Client: The target is diadenosine hexaphosphate hydrolase from Listeriaceae, possibly a single domain.

Target sequence: MKRSIHVQAFVYNEKKDEILVVRNRNLTWAFPGGHVETNQTMEEALASKVKEQTNIDIEIESILLCKERRATWEHVCTFVFRAKPVGNALLASNDDNVFRVKWIPIPLADDLLAVDQLSLNELVRSEGVLYENYT

Starting minibinder: SSDDEDLDSLVAPLLKAVSFLFPDDDEDDEEAKKILEKIVNKAAKGLSNKQLANLIDKLFDVSAATGESNKGLQTLVYFVIRFWRRQQ

Co-folded model of the target and the binder:
Amino acid sequence: MKRSIHVQAFVYNEKKDEILVVRNRNLTWAFPGGHVETNQTMEEALASKVKEQTNIDIEIESILLCKERRATWEHVCTFVFRAKPVGNALLASNDDNVFRVKWIPIPLADDLLAVDQLSLNELVRSEGVLYENYT
Amino acid sequence: SSDDEDLDSLVAPLLKAVSFLFPDDDEDDEEAKKILEKIVNKAAKGLSNKQLANLIDKLFDVSAATGESNKGLQTLVYFVIRFWRRQQ
């Protein structure tokens, strides 16, 4: 059984009521994020993945939720972080798996994100829980 | 031609329909919404999953270029996303 940690960023632009979304080459839409490597913390992985996939720098605010999937051959824990964008970088991707990156209005994003049954309005209103990194 | 070139031929008529149906950008017009949804469903019928995803991408690019909320355009994008969602 392979155990892994995944991270996802809920990157919210308050002024425009928009979130950062990637379209993968498999024609799915998702929060930016990915696998946490053994040599990095969740904070390091999230910042790195968001930068690679979207060119956006982020400030992590909290953990919104943890999703767990346990199957015969894999055990995955995914942590979804609330984050805000920092700076004014233009959207671009240096990740081969990302086809497009966009800011998507919240009302449109609920139907677009196929992998979760999350209410995006609930995520916008949620403060989450404190993330602390002691390494 | 490429999928992007074919999609340009779809985008222009859809944008014209939005301008015609929502001249004051009032998305609360239920009759206009019904007509737009029918136009979208007919235009999107027969498009592959890749073509639909590319259409959604293109319409977001158009929406971003307006620089502010365009409620008629957002309604158009919403109907295309809903059509795409039903195909999944």
């Amino acid at each position: 059984m392979k155990r892994s940690i995944h991270v996802q960023a809920f990157v919210y632009n308050e002024k425009k009521d928009e979130i950062l979304v990637v379209r993968n080459r498999n024609l799915t839409w998702a929060f930016p994020g990915g696998h946490v490597e053994t040599n990095q913390t969740m904070e390091e992985a999230l910042a790195s993945k968001v930068k690679e996939q979207t060119n956006i720098d982020i400030e992590i605010e909290s953990i919104l939720l943890c999703k767990e999937r346990r199957a015969t051959w894999e055990h995955v824990c995914t942590f979804v972080f609330r984050a805000k964008p920092v700076g004014n970088a233009l959207l671009a991707s240096n990740d081969d798996n990302v086809f497009r990156v966009k800011w998507i209005p919240i009302p449109l994003a609920d139907d677009l994100l196929a992998v979760d049954q999350l209410s995006l309005n609930e995520l916008v209103r949620s403060e989450g829980v404190l993330y602390e990194n002691y390494t | 031609s490429s999928d992007d070139e074919d999609l340009d031929s779809l985008v222009a008529p859809l944008l014209k329909a939005v301008s015609f149906l929502f001249p004051d950008d009032d998305e609360d017009d239920e009759e206009a919404k019904k007509i737009l949804e029918k136009i979208v469903n007919k235009a999107a019928k027969g498009l592959s999953n890749k073509q639909l995803a590319n259409l959604i991408d293109k319409l977001f690019d158009v929406s971003a270029a307006t620089g502010e909320s365009n409620k008629g355009l957002q309604t158009l994008v919403y109907f295309v996303i809903r059509f795409w969602r039903r195909q999944q």

Consultant: Every structure and binding outcome here comes from computation rather than experiment.

Client: Would Ala53 to Ser with Phe60 to Trp in the binder mature affinity?

Consultant: No, predicted affinity erodes sharply, leaving no reliable pose. In the starting design, our template, Ala53's backbone hydrogen-bonds to target Arg23, and Phe60 rests against target Lys102, Ile104, Leu108 and Leu112. Tryptophan may be too bulky there, though neither substitution is isolated.

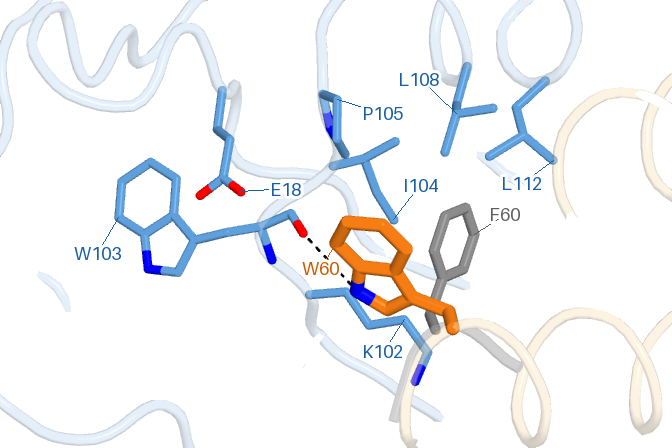
Phe60 to Trp near target Lys102, Ile104, Leu108 and Leu112, with the old side chain gray, the new orange and target residues blue. Here and below, any dashes link polar atoms that lie close in one sampled model; the text goes by what most predictions agree on, which may be fewer bonds.

Client: Is Phe60 to Trp with Val77 to Gln expected to increase affinity?

Consultant: No, a decrease is expected, again without a trustworthy pose. Val77 contacts target Leu108, a greasy partner that probably suits glutamine poorly. Both candidates so far share Trp60, making it suspect too.

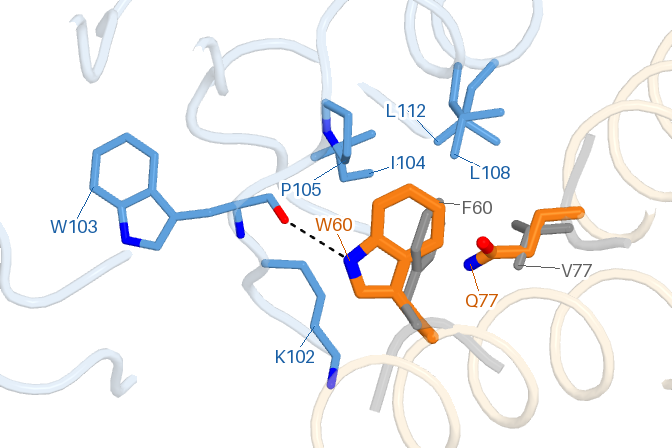
Phe60 to Trp and Val77 to Gln near target Ile104 and Leu108.

Client: How should Ser63 to Gln rank against the template?

Consultant: Level with it in predicted binding, so the template stands. Ser63 makes no lasting contact, while the longer glutamine grazes target Pro105 and Leu108. Binder Gln74 also settles against Leu108, apparently too little to matter.

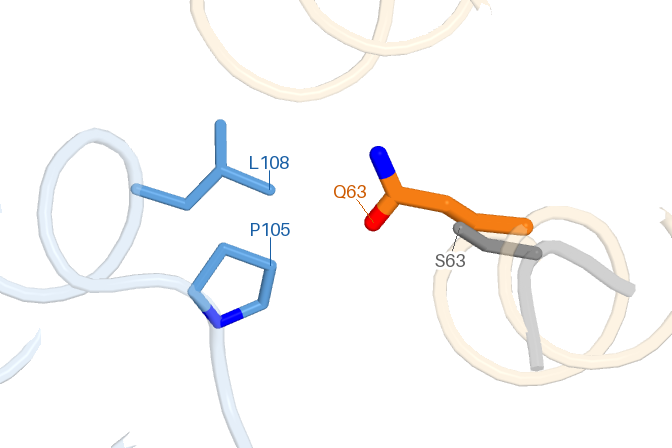
Ser63 to Gln beside target Pro105 and Leu108.

Client: Would Ser2 to Ala be affinity-maturing?

Consultant: No, predicted affinity stays flat, and Ser2 remains. Neither residue, in the binder's first helix, keeps contact with the target.

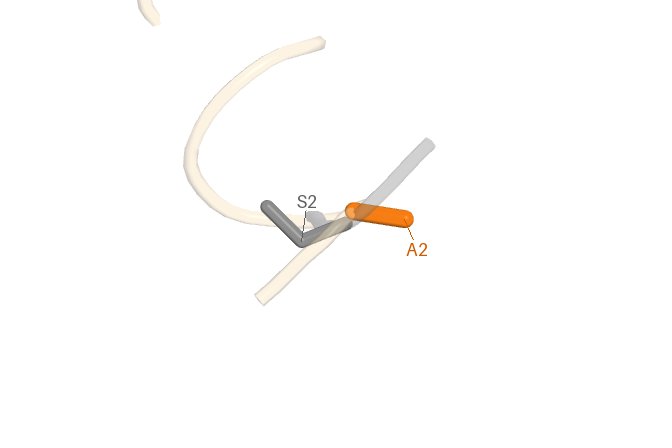
Ser2 to Ala, with no target residue close enough to draw.

Client: Should Asp57 to Glu with Arg85 to Leu increase affinity?

Consultant: No, a large decrease is expected, with no dependable pose. Asp57, in the third helix, forms a salt bridge with target Arg23 and touches Trp29 and Lys102; Arg85 only brushes target Asp111 and Ala114. Glutamate's extra length may misplace the charge, but losing the arginine could also matter.

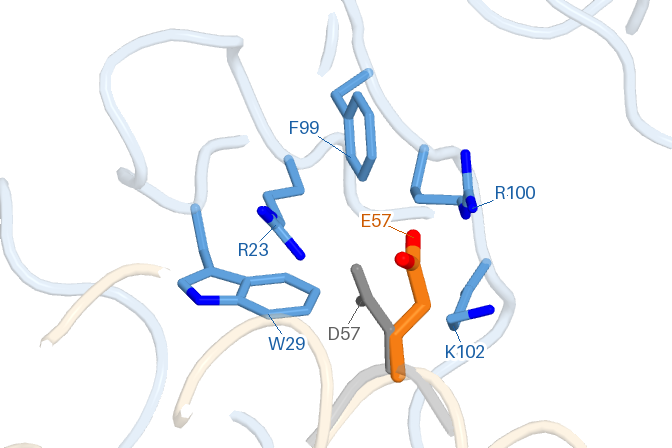
Asp57 to Glu, laid onto the earlier design's pose, near target Arg23, Trp29 and Lys102.

Client: Where does a candidate with Asp6 to Phe, Ala53 to Ser and Asn54 to Asp rank?

Consultant: Above the template in predicted binding, so all three carry forward. Asp54 turns a hydrogen bond to target Arg23 into a salt bridge, and binder Asp57 gains bridges to target Arg100 and Lys102. Ser53 loses the backbone bond, and position 6 stays out of contact. Extra negative charge plausibly suits this basic patch, though the credit cannot be divided.

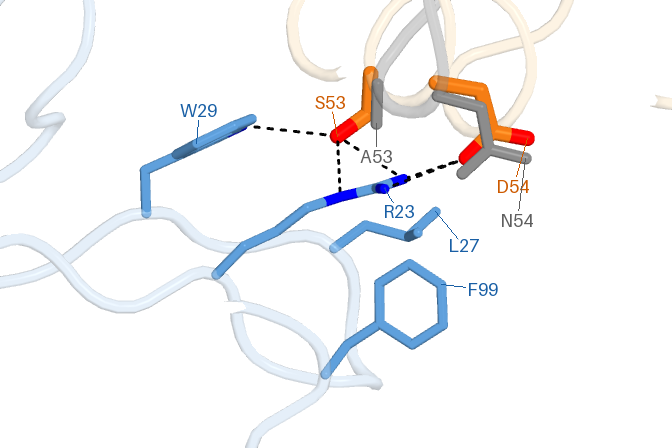
Ala53 to Ser and Asn54 to Asp near target Arg23, Leu27 and Trp29.

Client: Would Asp54 to Glu, Gln74 to Phe and Ile81 to Thr mature affinity?

Consultant: No, modelled affinity erodes severely, and no convincing pose remains. Asp54 pairs with target Arg23, Gln74 skims target Leu108, and Ile81 lies against target Asp111 and Leu112. Smaller, polar threonine may weaken that packing, but any of the three could be responsible.

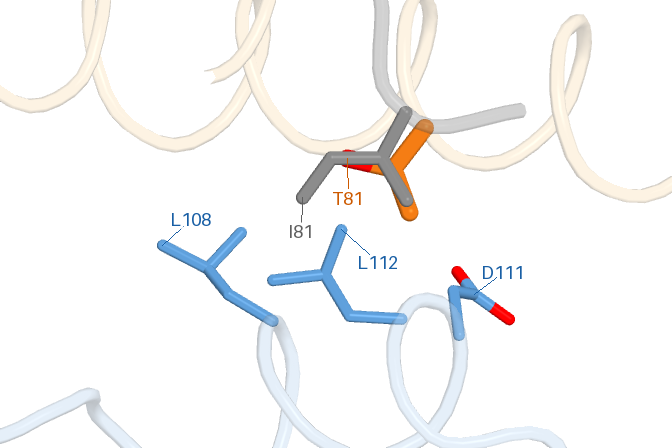
Ile81 to Thr near target Leu108, Asp111 and Leu112.

Client: Is Phe60 to Leu expected to increase affinity?

Consultant: Yes, an increase is expected, and Leu60 joins the template. It keeps the ring's contacts with target Trp29, Lys102 and Ile104 but gives up Leu108 and Leu112, while binder Ile81 regains Leu108. A smaller hydrophobe may let the helices seat better, consistent with the tryptophan results.

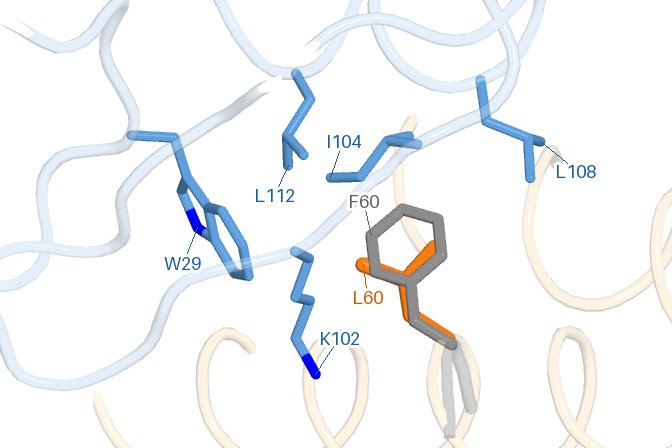
Phe60 to Leu among target Trp29, Lys102, Ile104, Leu108 and Leu112.

Client: How should Ile56 to Lys, Asp57 to Thr and Glu68 to Asp rank?

Consultant: Far below the template in the predictions, with no credible pose. Threonine cannot reproduce Asp57's salt bridges to target Arg23, Arg100 and Lys102. Lysine puts positive charge where Ile56 lightly meets target Trp29 and Leu112. Both look likelier culprits than the swap at Glu68, a loop residue without target contact.

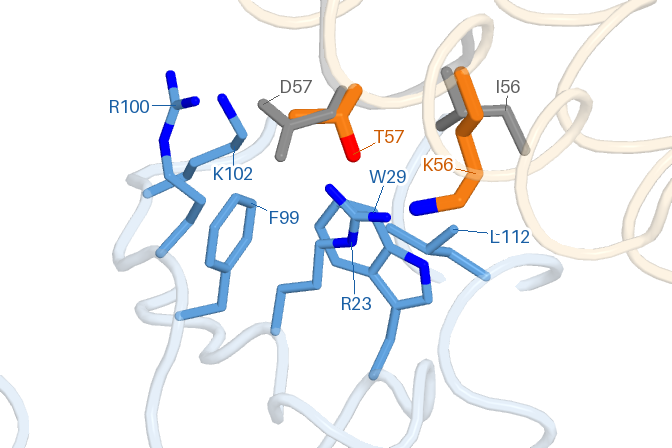
Ile56 to Lys and Asp57 to Thr, laid onto the earlier design's pose, near target Arg23, Trp29 and Lys102.

Client: Would Glu37 to Lys with Tyr78 to Gln be affinity-maturing?

Consultant: Yes, predicted affinity matures, and both enter the template. Tyr78 only skims target Leu108 and Asp111, whereas glutamine's amide hydrogen-bonds to Asp111. That bond may outweigh binder Ile81 losing Leu108. Position 37 contacts the target in neither form, though its charge reversal could contribute.

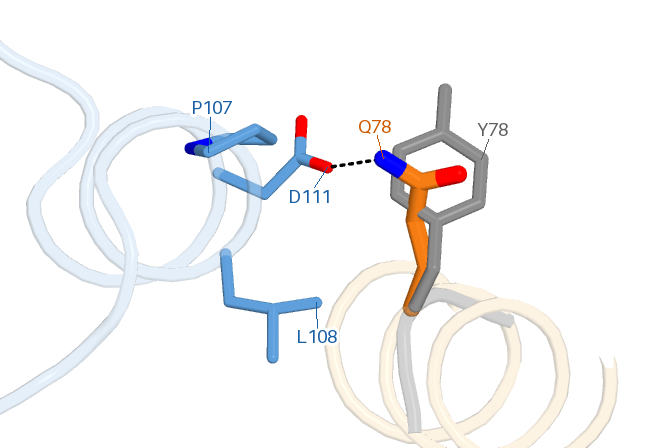
Tyr78 to Gln near target Leu108 and Asp111.

Client: Should Gln74 to Met increase affinity?

Consultant: No, essentially no change is expected, so the template holds. Glutamine brushes target Pro105 and Leu108; methionine sits more firmly on Leu108 alone, seemingly an insufficient gain.

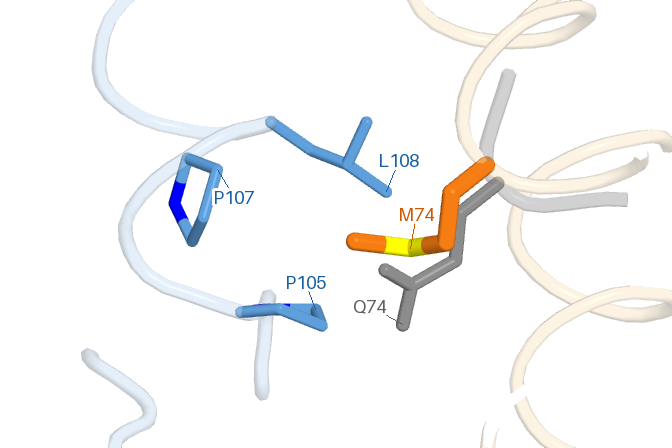
Gln74 to Met near target Pro105 and Leu108.

Client: Where does Ser63 to Gln with Gln74 to Met rank?

Consultant: Above the template in computed binding, and both are kept. Position 63 goes from no contact to nestling against target Pro105 and Leu108, and Met74 now engages both too. Together they may cover this hydrophobic patch as neither does separately, although Gln63 alone appears only on an earlier template.

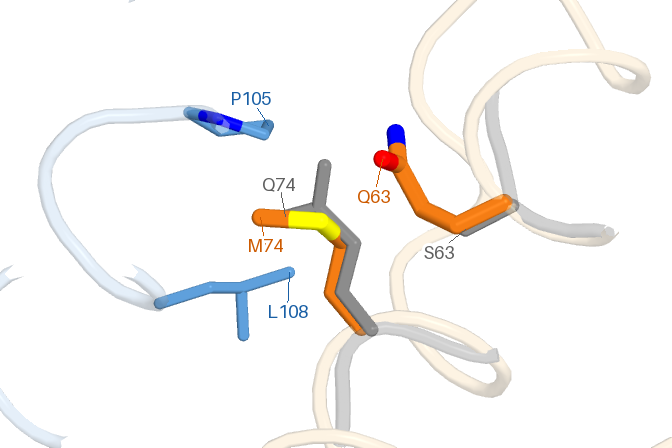
Ser63 to Gln and Gln74 to Met around target Pro105 and Leu108.

Client: Would Asp57 to Glu with Arg85 to Ala mature affinity?

Consultant: No, predicted affinity erodes. Glu57 keeps salt bridges to target Arg23 and Arg100 but loses Trp29, along with the bridge and backbone bond to Lys102. In this template, Arg85 hydrogen-bonds to the backbone of target Asp111 and Leu113 and pairs with Asp116; alanine can do neither. Both losses probably count.

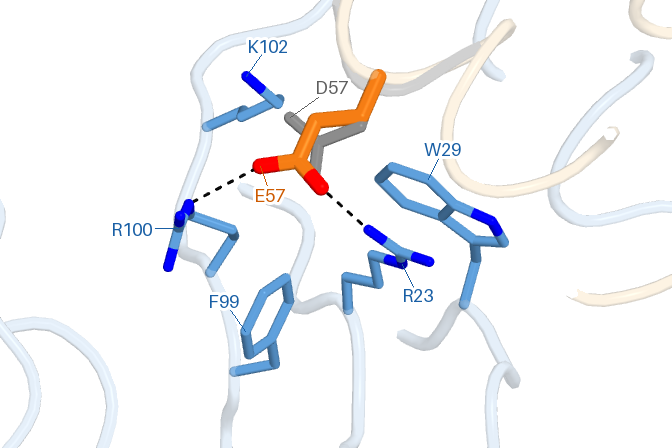
Asp57 to Glu near target Arg23, Arg100 and Lys102.

Client: Is Asn49 to Ser with Arg82 to Glu expected to increase affinity?

Consultant: No, a decrease is expected. Arg82's salt bridge to target Asp111 gives way to two neighboring negative charges, the likeliest cause. Ser49 loses only a faint touch on target Leu27, and a new bond from binder Ser53 to target Trp29 does not compensate.

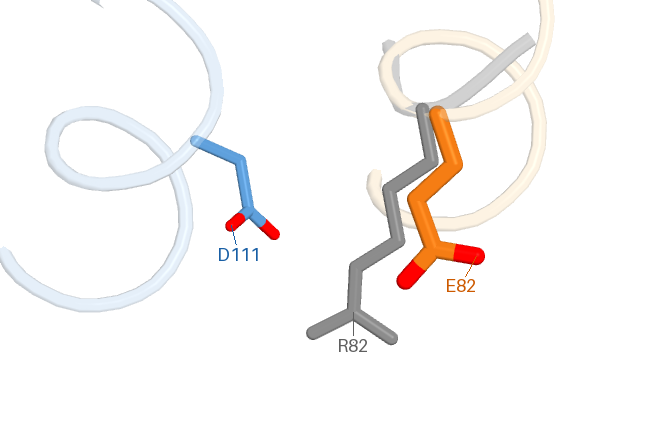
Arg82 to Glu beside target Asp111.

Client: How should Ile81 to Leu, Arg82 to Met and Arg85 to Pro rank?

Consultant: Far below the template in modelled binding. Leu81 preserves contact with target Leu108, Asp111 and Leu112, but both arginines' salt bridges vanish, as does binder Gln78's bond to Asp111. Met82 makes no lasting contact, and Pro85 merely leans on target Ala114 and may distort the fourth helix.

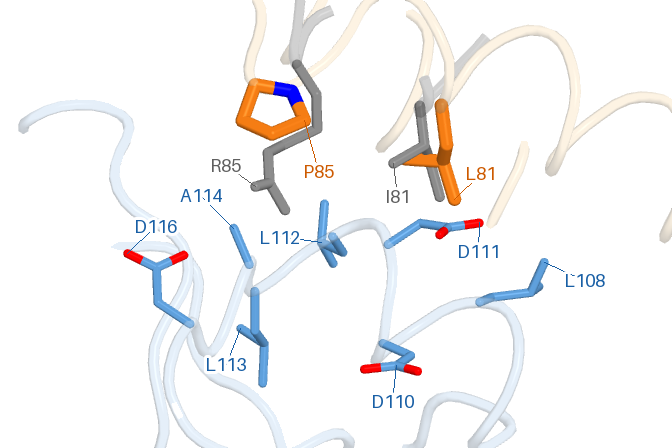
Ile81 to Leu and Arg85 to Pro near target Asp111, Leu112 and Ala114.

Client: Would Arg82 to Ala with Arg85 to Asp be affinity-maturing?

Consultant: No, predicted affinity erodes steeply. Ala82 loses target Asp111, Asp85 hardly reaches it, and binder Gln78 again trades its hydrogen bond for contact with target Leu108. This acidic stretch appears to need positive partners.

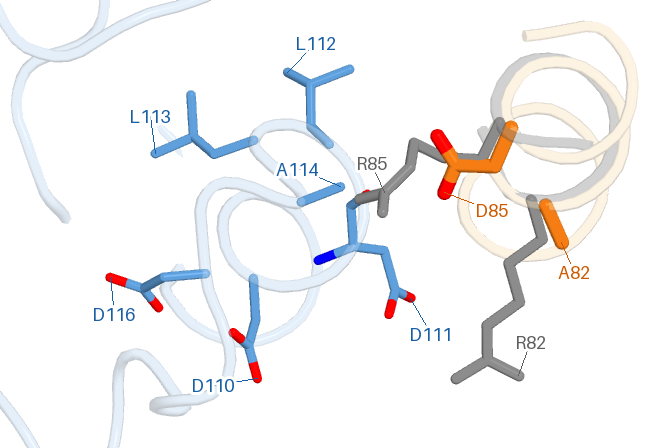
Arg82 to Ala and Arg85 to Asp near target Asp111 and Asp116.

Client: Which design is best overall?

Consultant: The template carrying Phe6, Lys37, Ser53, Asp54, Leu60, Gln63, Met74 and Gln78, which has a confidently modelled interface and is predicted to bind far better than the start.

Final sequence: SSDDEFLDSLVAPLLKAVSFLFPDDDEDDEEAKKILKKIVNKAAKGLSNKQLSDLIDKLLDVQAATGESNKGLMTLVQFVIRFWRRQQ

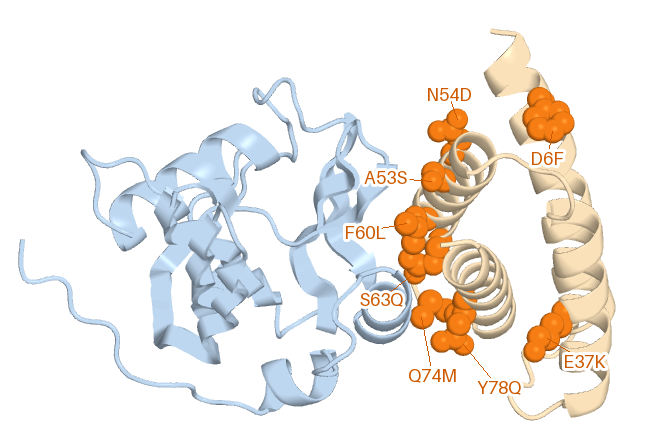
The final complex, with target pale blue, binder pale orange and side chains that differ from the start as orange spheres.

Client: What does this target want from a binder?

Consultant: The predictions favor hydrophobic packing between two oppositely charged patches. Binder Asp54, Asp57 and Asp61 supply short acids for target Arg23, Arg100 and Lys102. Binder Arg82 and Arg85 supply positive charge for target Asp111 and Asp116, helped by Gln78's amide.

Between them, binder Leu60, Val77, Ile81 and Trp84 provide nonpolar side chains for target Trp29, Ile104, Leu108 and Leu112, while binder Gln63 and Met74 together cover target Pro105 and Leu108.

The predictions disfavor bulky rings at binder position 60, lengthening or neutralizing Asp57, polar residues at 77 or 81, and removing the arginines at 82 and 85, though most of these warnings rest on combined substitutions.